Editing an antibody Fv against the manganese transport regulator of Evtepia gabavorous

The target was the manganese transport regulator from Evtepia gabavorous: MKCTVSQENYLKAIYLLQIQKESVRAVDVSNYMALSKPSVSNALKKLRTERLLTVDKEKNLILTDEGLQAAREIFSRHSFFERLLIDAGVDEGQAHEDACSLEHAISRQSFAVLKDRLEGLAAQKAAD

The starting Fv, numbered sequentially along each chain, was: VH: QVQLQESGPGLVKPSETLSLTCTVSGFSIKHKEWHWVRQAPGKGLEWLGVIRGSAYAKYNTPFTSRLTISVDTSKNQFSLKLSSVTAADTAVYYCARLDYSGDIHWGQGTLVTVSS VL: EIVLTQSPDFQSVTPKEKVTITCRASQSVDDFLHWYQQKPDQSPKLLIKHAYVLESGIPSRFSGSGSGTDFTLTINSLEAEDAATYYCQQDYTSPWTFGQGTKLEIK

Predicted starting complex, target first:
């Protein structure tokens, strides 16, 4: 299943909020993303329709297996790019911002190939 | 501190239903991930399923017709029911909590023997 | 389903030596590969999460490396208390799976 950039941003936000908080509701997403309540409501409804998200009786947001996998994949791409940029000498603040952009700009297939090539080069260099 | 304790019968007859309860203290079962994992004697670990929050459950493929994981939020417990058991279901059963940071808390485990 | 194959199944090792345990996944799990230690009659204990992140409270002689399909757990300067069975586990996709285990004994 291919998510839009907007869907990826919402899934990542829910995932990151769930690390920080015991429970996450739509208002938490609205505050975190600085988006209007109607916009957030519409986006969350679409995520539910696509079976990436479910909601309990108390309106807590719960990622499905598919939603959680998507969120963790986008966060993994973010972490890889952020580390790569910091290791290259980019300021941490700038590296974070650039990683946020790069994580959406690359396909899953291209990321896998690129990551494998870069890790291979790093391994050759460490071997002397 | 989050504590998990498995409880249930240690002996179950073949063809009956294995029923276990995990009692959680120090944290609400409405949040994070709650897992069941088992280990047959002398064997490796086998994931059975998860309930995420109190609303989303997923089961390992071989168990989808026999396994139910459910929650009782009023007692802060989650449960496992495995129907039509055989001797192959003899194992130590663990409940576990996984938070989204990747940290995991295990129960002590309880041995369930399936025998006549 | 992603199959995890560990090597070796069993190893007897002298204290203070370096130990390497490998885990191979049947398809890429990115870095969603974790390492557990289990001693007899105990629950599994998380050592390394996300291929290389050392869990809080775990001694620094433990380290992990790898990505994709090939992963390694390393114990530098083995201690007697490290005698246990070690499992790799993936949670990249459902169902979550474990390796068959590596039993480590001290001479």
């Amino acid at each position: 299943m291919k998510c839009t950039v907007s869907q990826e941003n919402y899934l990542k936000a829910i995932y990151l909020l769930q690390i920080q908080k015991e429970s996450v509701r739509a208002v938490d997403v609205s505050n975190y993303m600085a988006l209007s309540k109607p916009s957030v409501s519409n986006a969350l409804k679409k995520l539910r329709t696509e079976r990436l998200l479910t909601v309990d009786k108390e309106k807590n947001l719960i990622l499905t297996d598919e939603g959680l996998q998507a969120a963790r994949e986008i966060f993994s791409r973010h972490s890889f790019f952020e580390r790569l940029l910091i290791d290259a000498g980019v300021d941490e603040g700038q590296a974070h911002e650039d990683a946020c952009s790069l994580e959406h700009a690359i396909s899953r297939q291209s990321f896998a190939v690129l990551k494998d090539r870069l890790e291979g080069l790093a391994a050759q260099k460490a071997a002397d | 501190q989050v504590q998990l304790q498995e409880s249930g019968p240690g002996l179950v007859k073949p063809s009956e239903t294995l029923s276990l309860t995990c009692t959680v203290s120090g944290f609400s079962i409405k949040h994070k991930e709650w897992h069941w994992v088992r280990q047959a004697p002398g064997k490796g670990l086998e994931w059975l399923g998860v309930i995420r929050g109190s609303a989303y459950a997923k089961y390992n493929t071989p168990f989808t017709s026999r396994l139910t994981i459910s929650v009782d939020t009023s007692k802060n417990q989650f449960s496992l029911k495995l129907s039509s058991v055989t001797a192959a279901d003899t194992a130590v059963y663990y409940c576990a909590r996984l938070d989204y940071s990747g940290d995991i808390h295990w129960g002590q485990g309880t041995l369930v023997t399936v025998s006549s | 389903e992603i199959v995890l194959t560990q090597s070796p199944d069993f190893q007897s090792v002298t204290p203070k030596e370096k130990v390497t345990i490998t885990c191979r996944a049947s398809q890429s799990v990115d870095d969603f590969l974790h390492w557990y230690q289990q001693k007899p009659d105990q629950s599994p204990k998380l050592l390394i999460k996300h291929a290389y992140v050392l869990e809080s409270g775990i001694p620094s002689r433990f380290s992990g490396s790898g990505s994709g399909t090939d992963f390694t757990l390393t114990i530098n300067s083995l201690e007697a208390e490290d005698a246990a069975t070690y499992y790799c586990q993936q949670d990249y996709t459902s169902p979550w799976t474990f390796g068959q285990g590596t039993k480590l004994e001290i001479k």

All structures and outcomes here came from computation, so stronger and weaker refer to predictions and not to measured affinities.

Round 1. The edit was heavy arginine 52 to histidine, and predicted binding was much weaker. In CDR-H2, the arginine had rested against target Ile62 and formed a salt bridge with target Asp65. Histidine is shorter and mostly uncharged, so it probably could not replace that combination of reach and positive charge. The variant could not be placed reliably on the target, and the starting design remained the baseline.

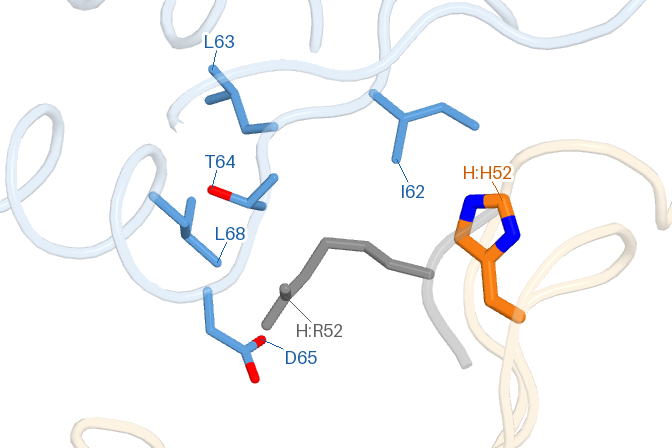
Heavy arginine 52 to histidine near target Ile62 and Asp65, with the old side chain in gray, the new one in orange and target residues in blue. Throughout, dashed lines are the polar contacts of just the one model drawn; the text follows the consensus of the predictions, so the two can differ.

Round 2. Changing heavy lysine 58 to glutamate was expected to hurt binding badly. This CDR-H2 lysine had also formed a salt bridge with target Asp65. The variant had no dependable pose, but the likely trouble was repulsion from placing one carboxylate beside another. The edit was dropped.

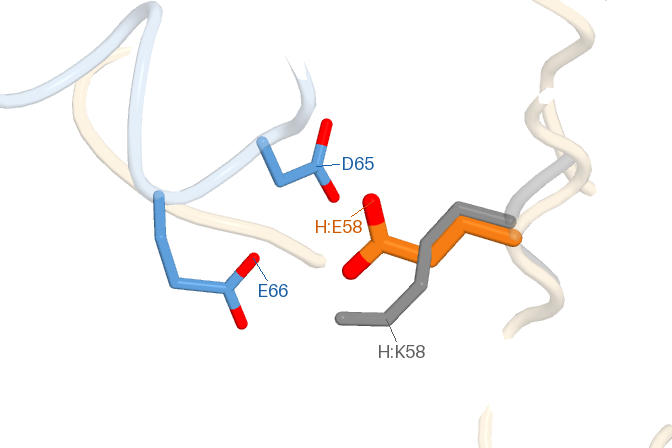
Heavy lysine 58 to glutamate, with the variant laid onto the earlier design's pose, beside target Asp65 and Glu66.

Round 3. With light tyrosine 92 to phenylalanine, the design was predicted to bind better. The CDR-L3 tyrosine had touched target Glu73 and hydrogen-bonded to it. Without its hydroxyl, the ring gave up that bond and lay against both Gln69 and Glu73 of the target.

Other contacts shifted too. Target Glu22 gained a contact with heavy Lys32 and a salt bridge with heavy Arg97, and heavy Tyr100 reached target Ile19. Meanwhile, hydrogen bonds disappeared between heavy His31 and the target Glu22 backbone, and between the heavy Tyr100 backbone and target Tyr15, as did the salt bridge from light Asp30 to target Lys115. The benefit may therefore have come from the ring's own fit or from this wider resettling. The variant became the baseline.

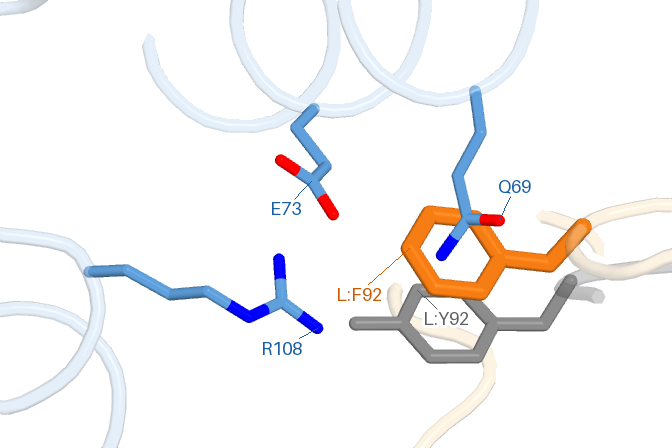
Light tyrosine 92 to phenylalanine, with target Gln69, Glu73 and Arg108.

Round 4. Heavy tyrosine 100 to asparagine came next, and predicted binding was weaker. From CDR-H3, the tyrosine had nestled among target Tyr15, Gln18, Ile19 and Leu68. Asparagine still touched target Tyr15 and Ile19, and hydrogen-bonded to target Gln18 and the Tyr15 backbone, but no longer reached Leu68. Elsewhere, heavy Tyr56 picked up target Thr54, while heavy Arg52 lost target Ile62, and heavy Lys32 and Arg97 lost target Glu22. This partly hydrophobic patch seemed to suit a broad ring better than a small amide, even with added hydrogen bonds. The tyrosine stayed.

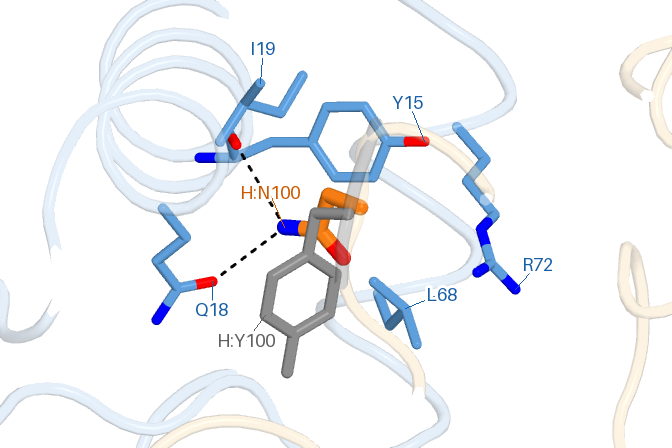
Heavy tyrosine 100 to asparagine, among target Tyr15, Gln18, Ile19 and Leu68.

Round 5. After the edit of heavy serine 101 to tyrosine, the Fv was predicted to bind far more weakly. The CDR-H3 serine had only grazed target Ile19. A bulky ring may have crowded the target or distorted the loop, although the modelled complex was too uncertain to tell. The baseline kept its serine.

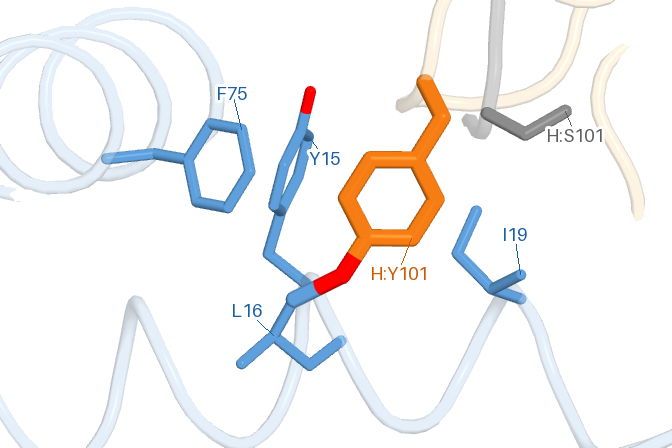
Heavy serine 101 to tyrosine, with target Tyr15, Leu16, Ile19 and Phe75.

Round 6. The variant carrying heavy histidine 31 to glutamine was predicted to bind much worse. Both side chains, in CDR-H1, sat against target Glu22 and Ser23, so their own contacts did not explain the drop. Next door, however, heavy Lys32 lost its hydrogen bond to the target Lys21 backbone and its contact with target Glu22, and heavy Arg97 lost its salt bridge to that same glutamate. The heavy Tyr100 backbone regained its bond to target Tyr15. Glutamine may have done its harm by unsettling its neighbours, and it was not kept.

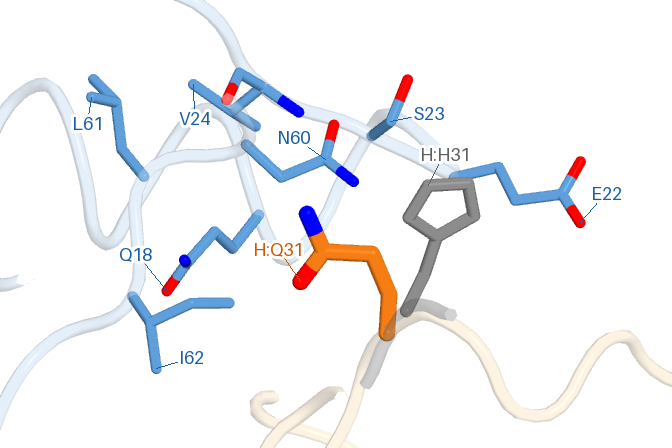
Heavy histidine 31 to glutamine, with target residues including Gln18, Glu22, Ser23 and Asn60.

Round 7. Light aspartate 30 to phenylalanine was expected to help binding. In the baseline, this CDR-L1 aspartate touched target Ser76, having already lost its salt bridge in round 3. Phenylalanine kept that contact and extended to target Glu73 and Phe111. The ring probably covered more of this helical surface and found an aromatic partner, and removing a negative charge near target Glu73 may also have contributed. Light Phe30 joined light Phe92 in the baseline.

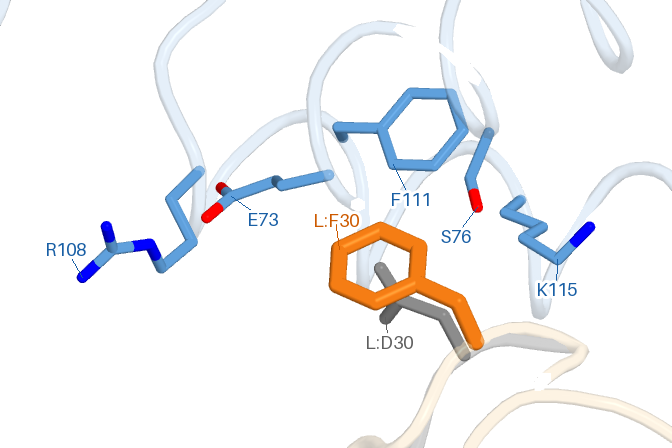
Light aspartate 30 to phenylalanine, with target Glu73, Ser76, Phe111 and Lys115.

Round 8. With heavy lysine 58 to serine, the design was predicted to bind more tightly. By this stage the lysine merely leaned on target Asp65, without its original salt bridge, whereas serine made a hydrogen bond to it. A short hydroxyl side chain plausibly met the aspartate more neatly than a long, flexible one. Together with round 2, this suggested that the position needed no positive charge but tolerated a negative one poorly. Heavy Ser58 was carried forward.

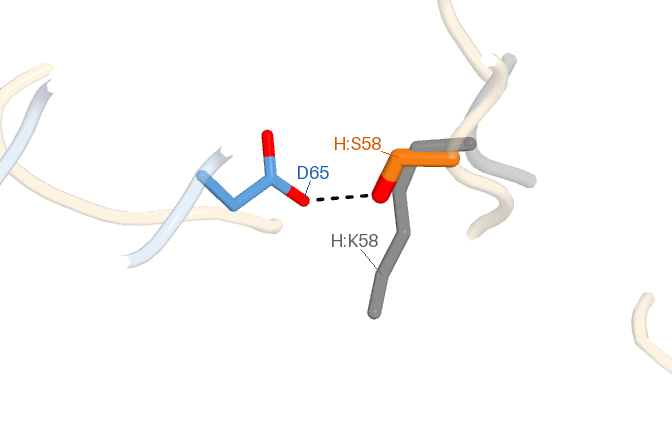
Heavy lysine 58 to serine, beside target Asp65.

Round 9. Light threonine 93 to serine left predicted binding about the same. The CDR-L3 threonine had both pressed against target Gln69 and hydrogen-bonded to it, and serine kept only the bond. The methyl group apparently added little. With no gain from the edit, the baseline retained threonine.

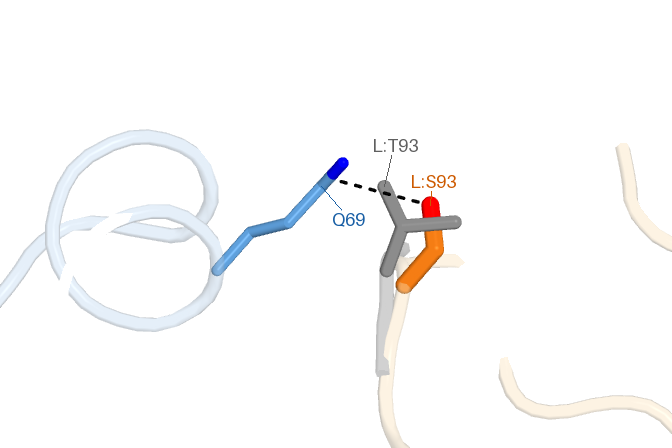
Light threonine 93 to serine, beside target Gln69.

Round 10. Changing heavy histidine 31 to serine was expected neither to help nor to hurt. Serine lost the contact with target Ser23 but stayed against target Glu22, hydrogen-bonding to both its backbone and its side chain. Those bonds may have made up for the smaller surface. The histidine ring thus appeared replaceable, though glutamine had shown that not every polar substitute would serve. The baseline was unchanged.

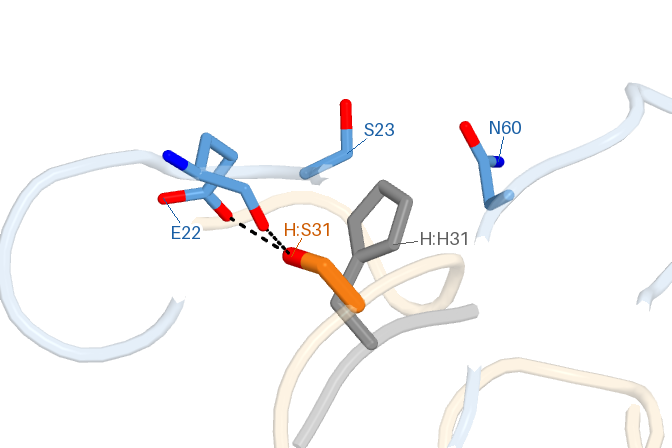
Heavy histidine 31 to serine, with target Glu22, Ser23 and Asn60.

Round 11. For heavy serine 54 to glycine, predicted binding was essentially unchanged. Neither residue made lasting contact with the target from this spot in CDR-H2, and any extra backbone freedom from glycine seemed to matter little. Serine was retained.

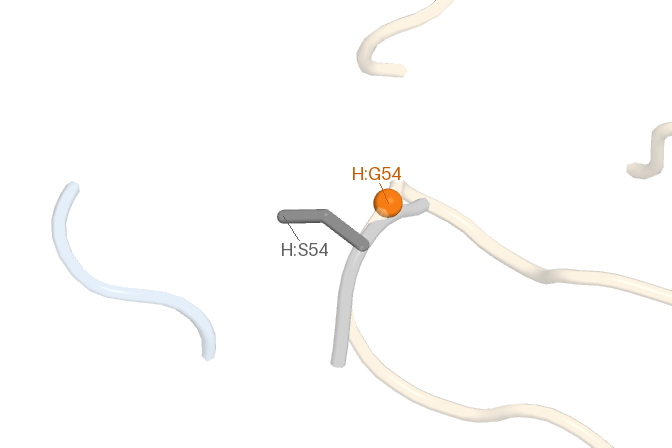
Heavy serine 54 to glycine, with no target residue close enough to draw.

Round 12. The variant with heavy aspartate 99 to proline was predicted to bind about as well as the baseline. The CDR-H3 aspartate had no consistent target partner, and proline only brushed target Arg72. Beside it, heavy Tyr100 traded its packing against target Gln18 and Ile19 for contact with target Tyr15 and a hydrogen bond to Gln18. Heavy Phe27 gained target Glu22, while heavy Arg52 lost target Ile62. These shifts may have roughly cancelled, and the edit was set aside.

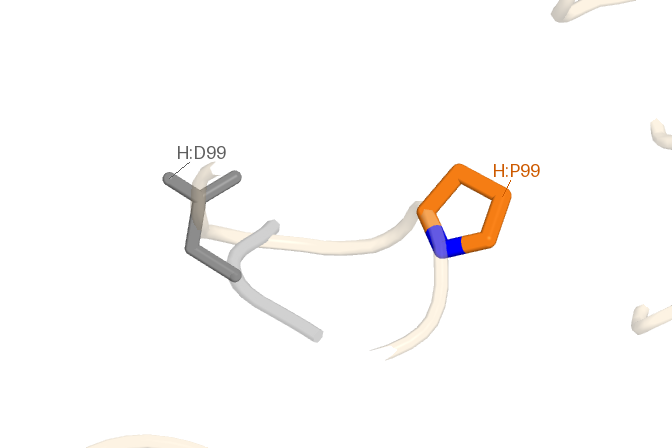
Heavy aspartate 99 to proline, with the old binder laid onto the new pose and no target residue near enough to draw.

Round 13. Heavy tryptophan 34 to histidine made no real difference to predicted binding. Neither ring engaged the target steadily from this CDR-H1 position. Heavy Arg52 again slipped off target Ile62, which suggested that this particular contact was not essential. The tryptophan stayed.

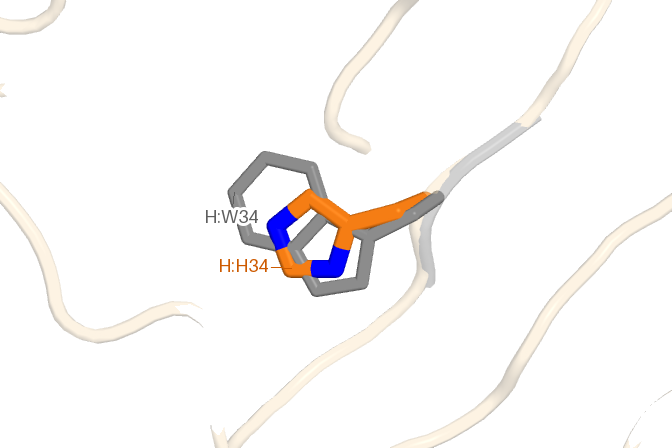
Heavy tryptophan 34 to histidine, with no target residue within drawing range.

Round 14. With heavy alanine 55 to glutamate, predicted binding held roughly level. Both residues, in CDR-H2, lay against target Asp56, and heavy Arg52 lost its contact with target Ile62. An acid beside an acid carried no clear penalty here, perhaps because the glutamate could turn its charge toward solvent. The baseline kept alanine.

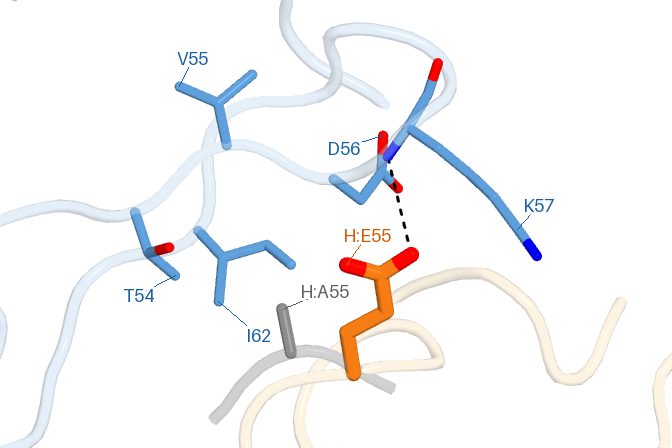
Heavy alanine 55 to glutamate, with target Thr54, Asp56, Lys57 and Ile62.

Round 15. Light aspartate 31 to glutamine was expected to leave binding much as it was. The CDR-L1 aspartate had made no stable contact, whereas glutamine touched target Ser76 and hydrogen-bonded to it. An exposed hydrogen bond often just replaces one to water, which may be why it brought no clear gain. The edit was not adopted.

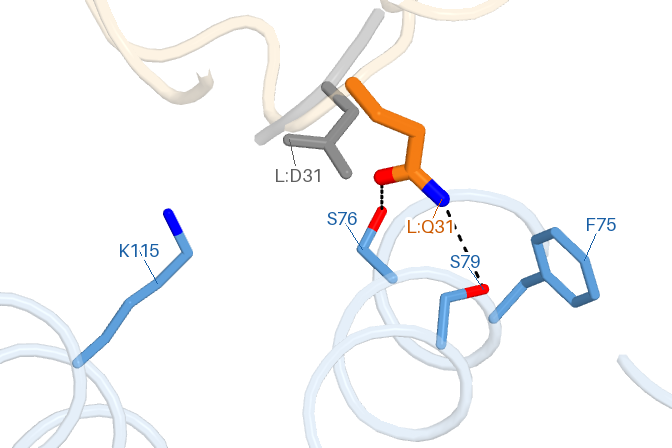
Light aspartate 31 to glutamine, with target Phe75, Ser76, Ser79 and Lys115.

The best design overall was the baseline from round 8, combining light tyrosine 92 to phenylalanine, light aspartate 30 to phenylalanine and heavy lysine 58 to serine. It was predicted to bind far better than the starting Fv, and its interface was modelled with confidence.

Its sequence was: VH: QVQLQESGPGLVKPSETLSLTCTVSGFSIKHKEWHWVRQAPGKGLEWLGVIRGSAYASYNTPFTSRLTISVDTSKNQFSLKLSSVTAADTAVYYCARLDYSGDIHWGQGTLVTVSS VL: EIVLTQSPDFQSVTPKEKVTITCRASQSVFDFLHWYQQKPDQSPKLLIKHAYVLESGIPSRFSGSGSGTDFTLTINSLEAEDAATYYCQQDFTSPWTFGQGTKLEIK

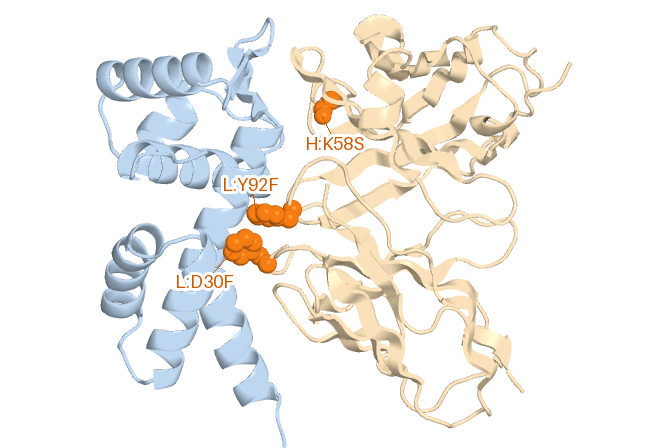
The whole final complex, with the target in pale blue, the binder in pale orange and the side chains that differ from the start as orange spheres.

What, then, did this target want from a binder? The predictions favored aromatic rings against its helices. Heavy Tyr100 covered target Gln18, Ile19 and Leu68. Light Phe30 met target Glu73, Ser76 and Phe111, and light Phe92 lay across target Gln69, Arg72 and Glu73, with no need for a hydroxyl. Target Arg72 was also held by the ring of light Phe32 and a salt bridge from light Asp91, though neither position was edited.

Around target Asp65, the predictions favored hydrogen-bond donors of suitable length: a long, positive arginine at heavy 52 and a small, neutral serine at heavy 58. Heavy Tyr56 and light Ser94, both untested, completed that cluster. Near target Glu22, either histidine or serine served at heavy 31, alongside heavy Lys32 bonding to the target backbone.

The edits to avoid, according to these predictions, were histidine at heavy 52, glutamate at heavy 58, tyrosine at heavy 101, glutamine at heavy 31 and, less severely, asparagine at heavy 100. A new hydrogen bond alone did not guarantee stronger predicted binding, and the favored side chains appeared to be those whose size and charge also suited their surroundings.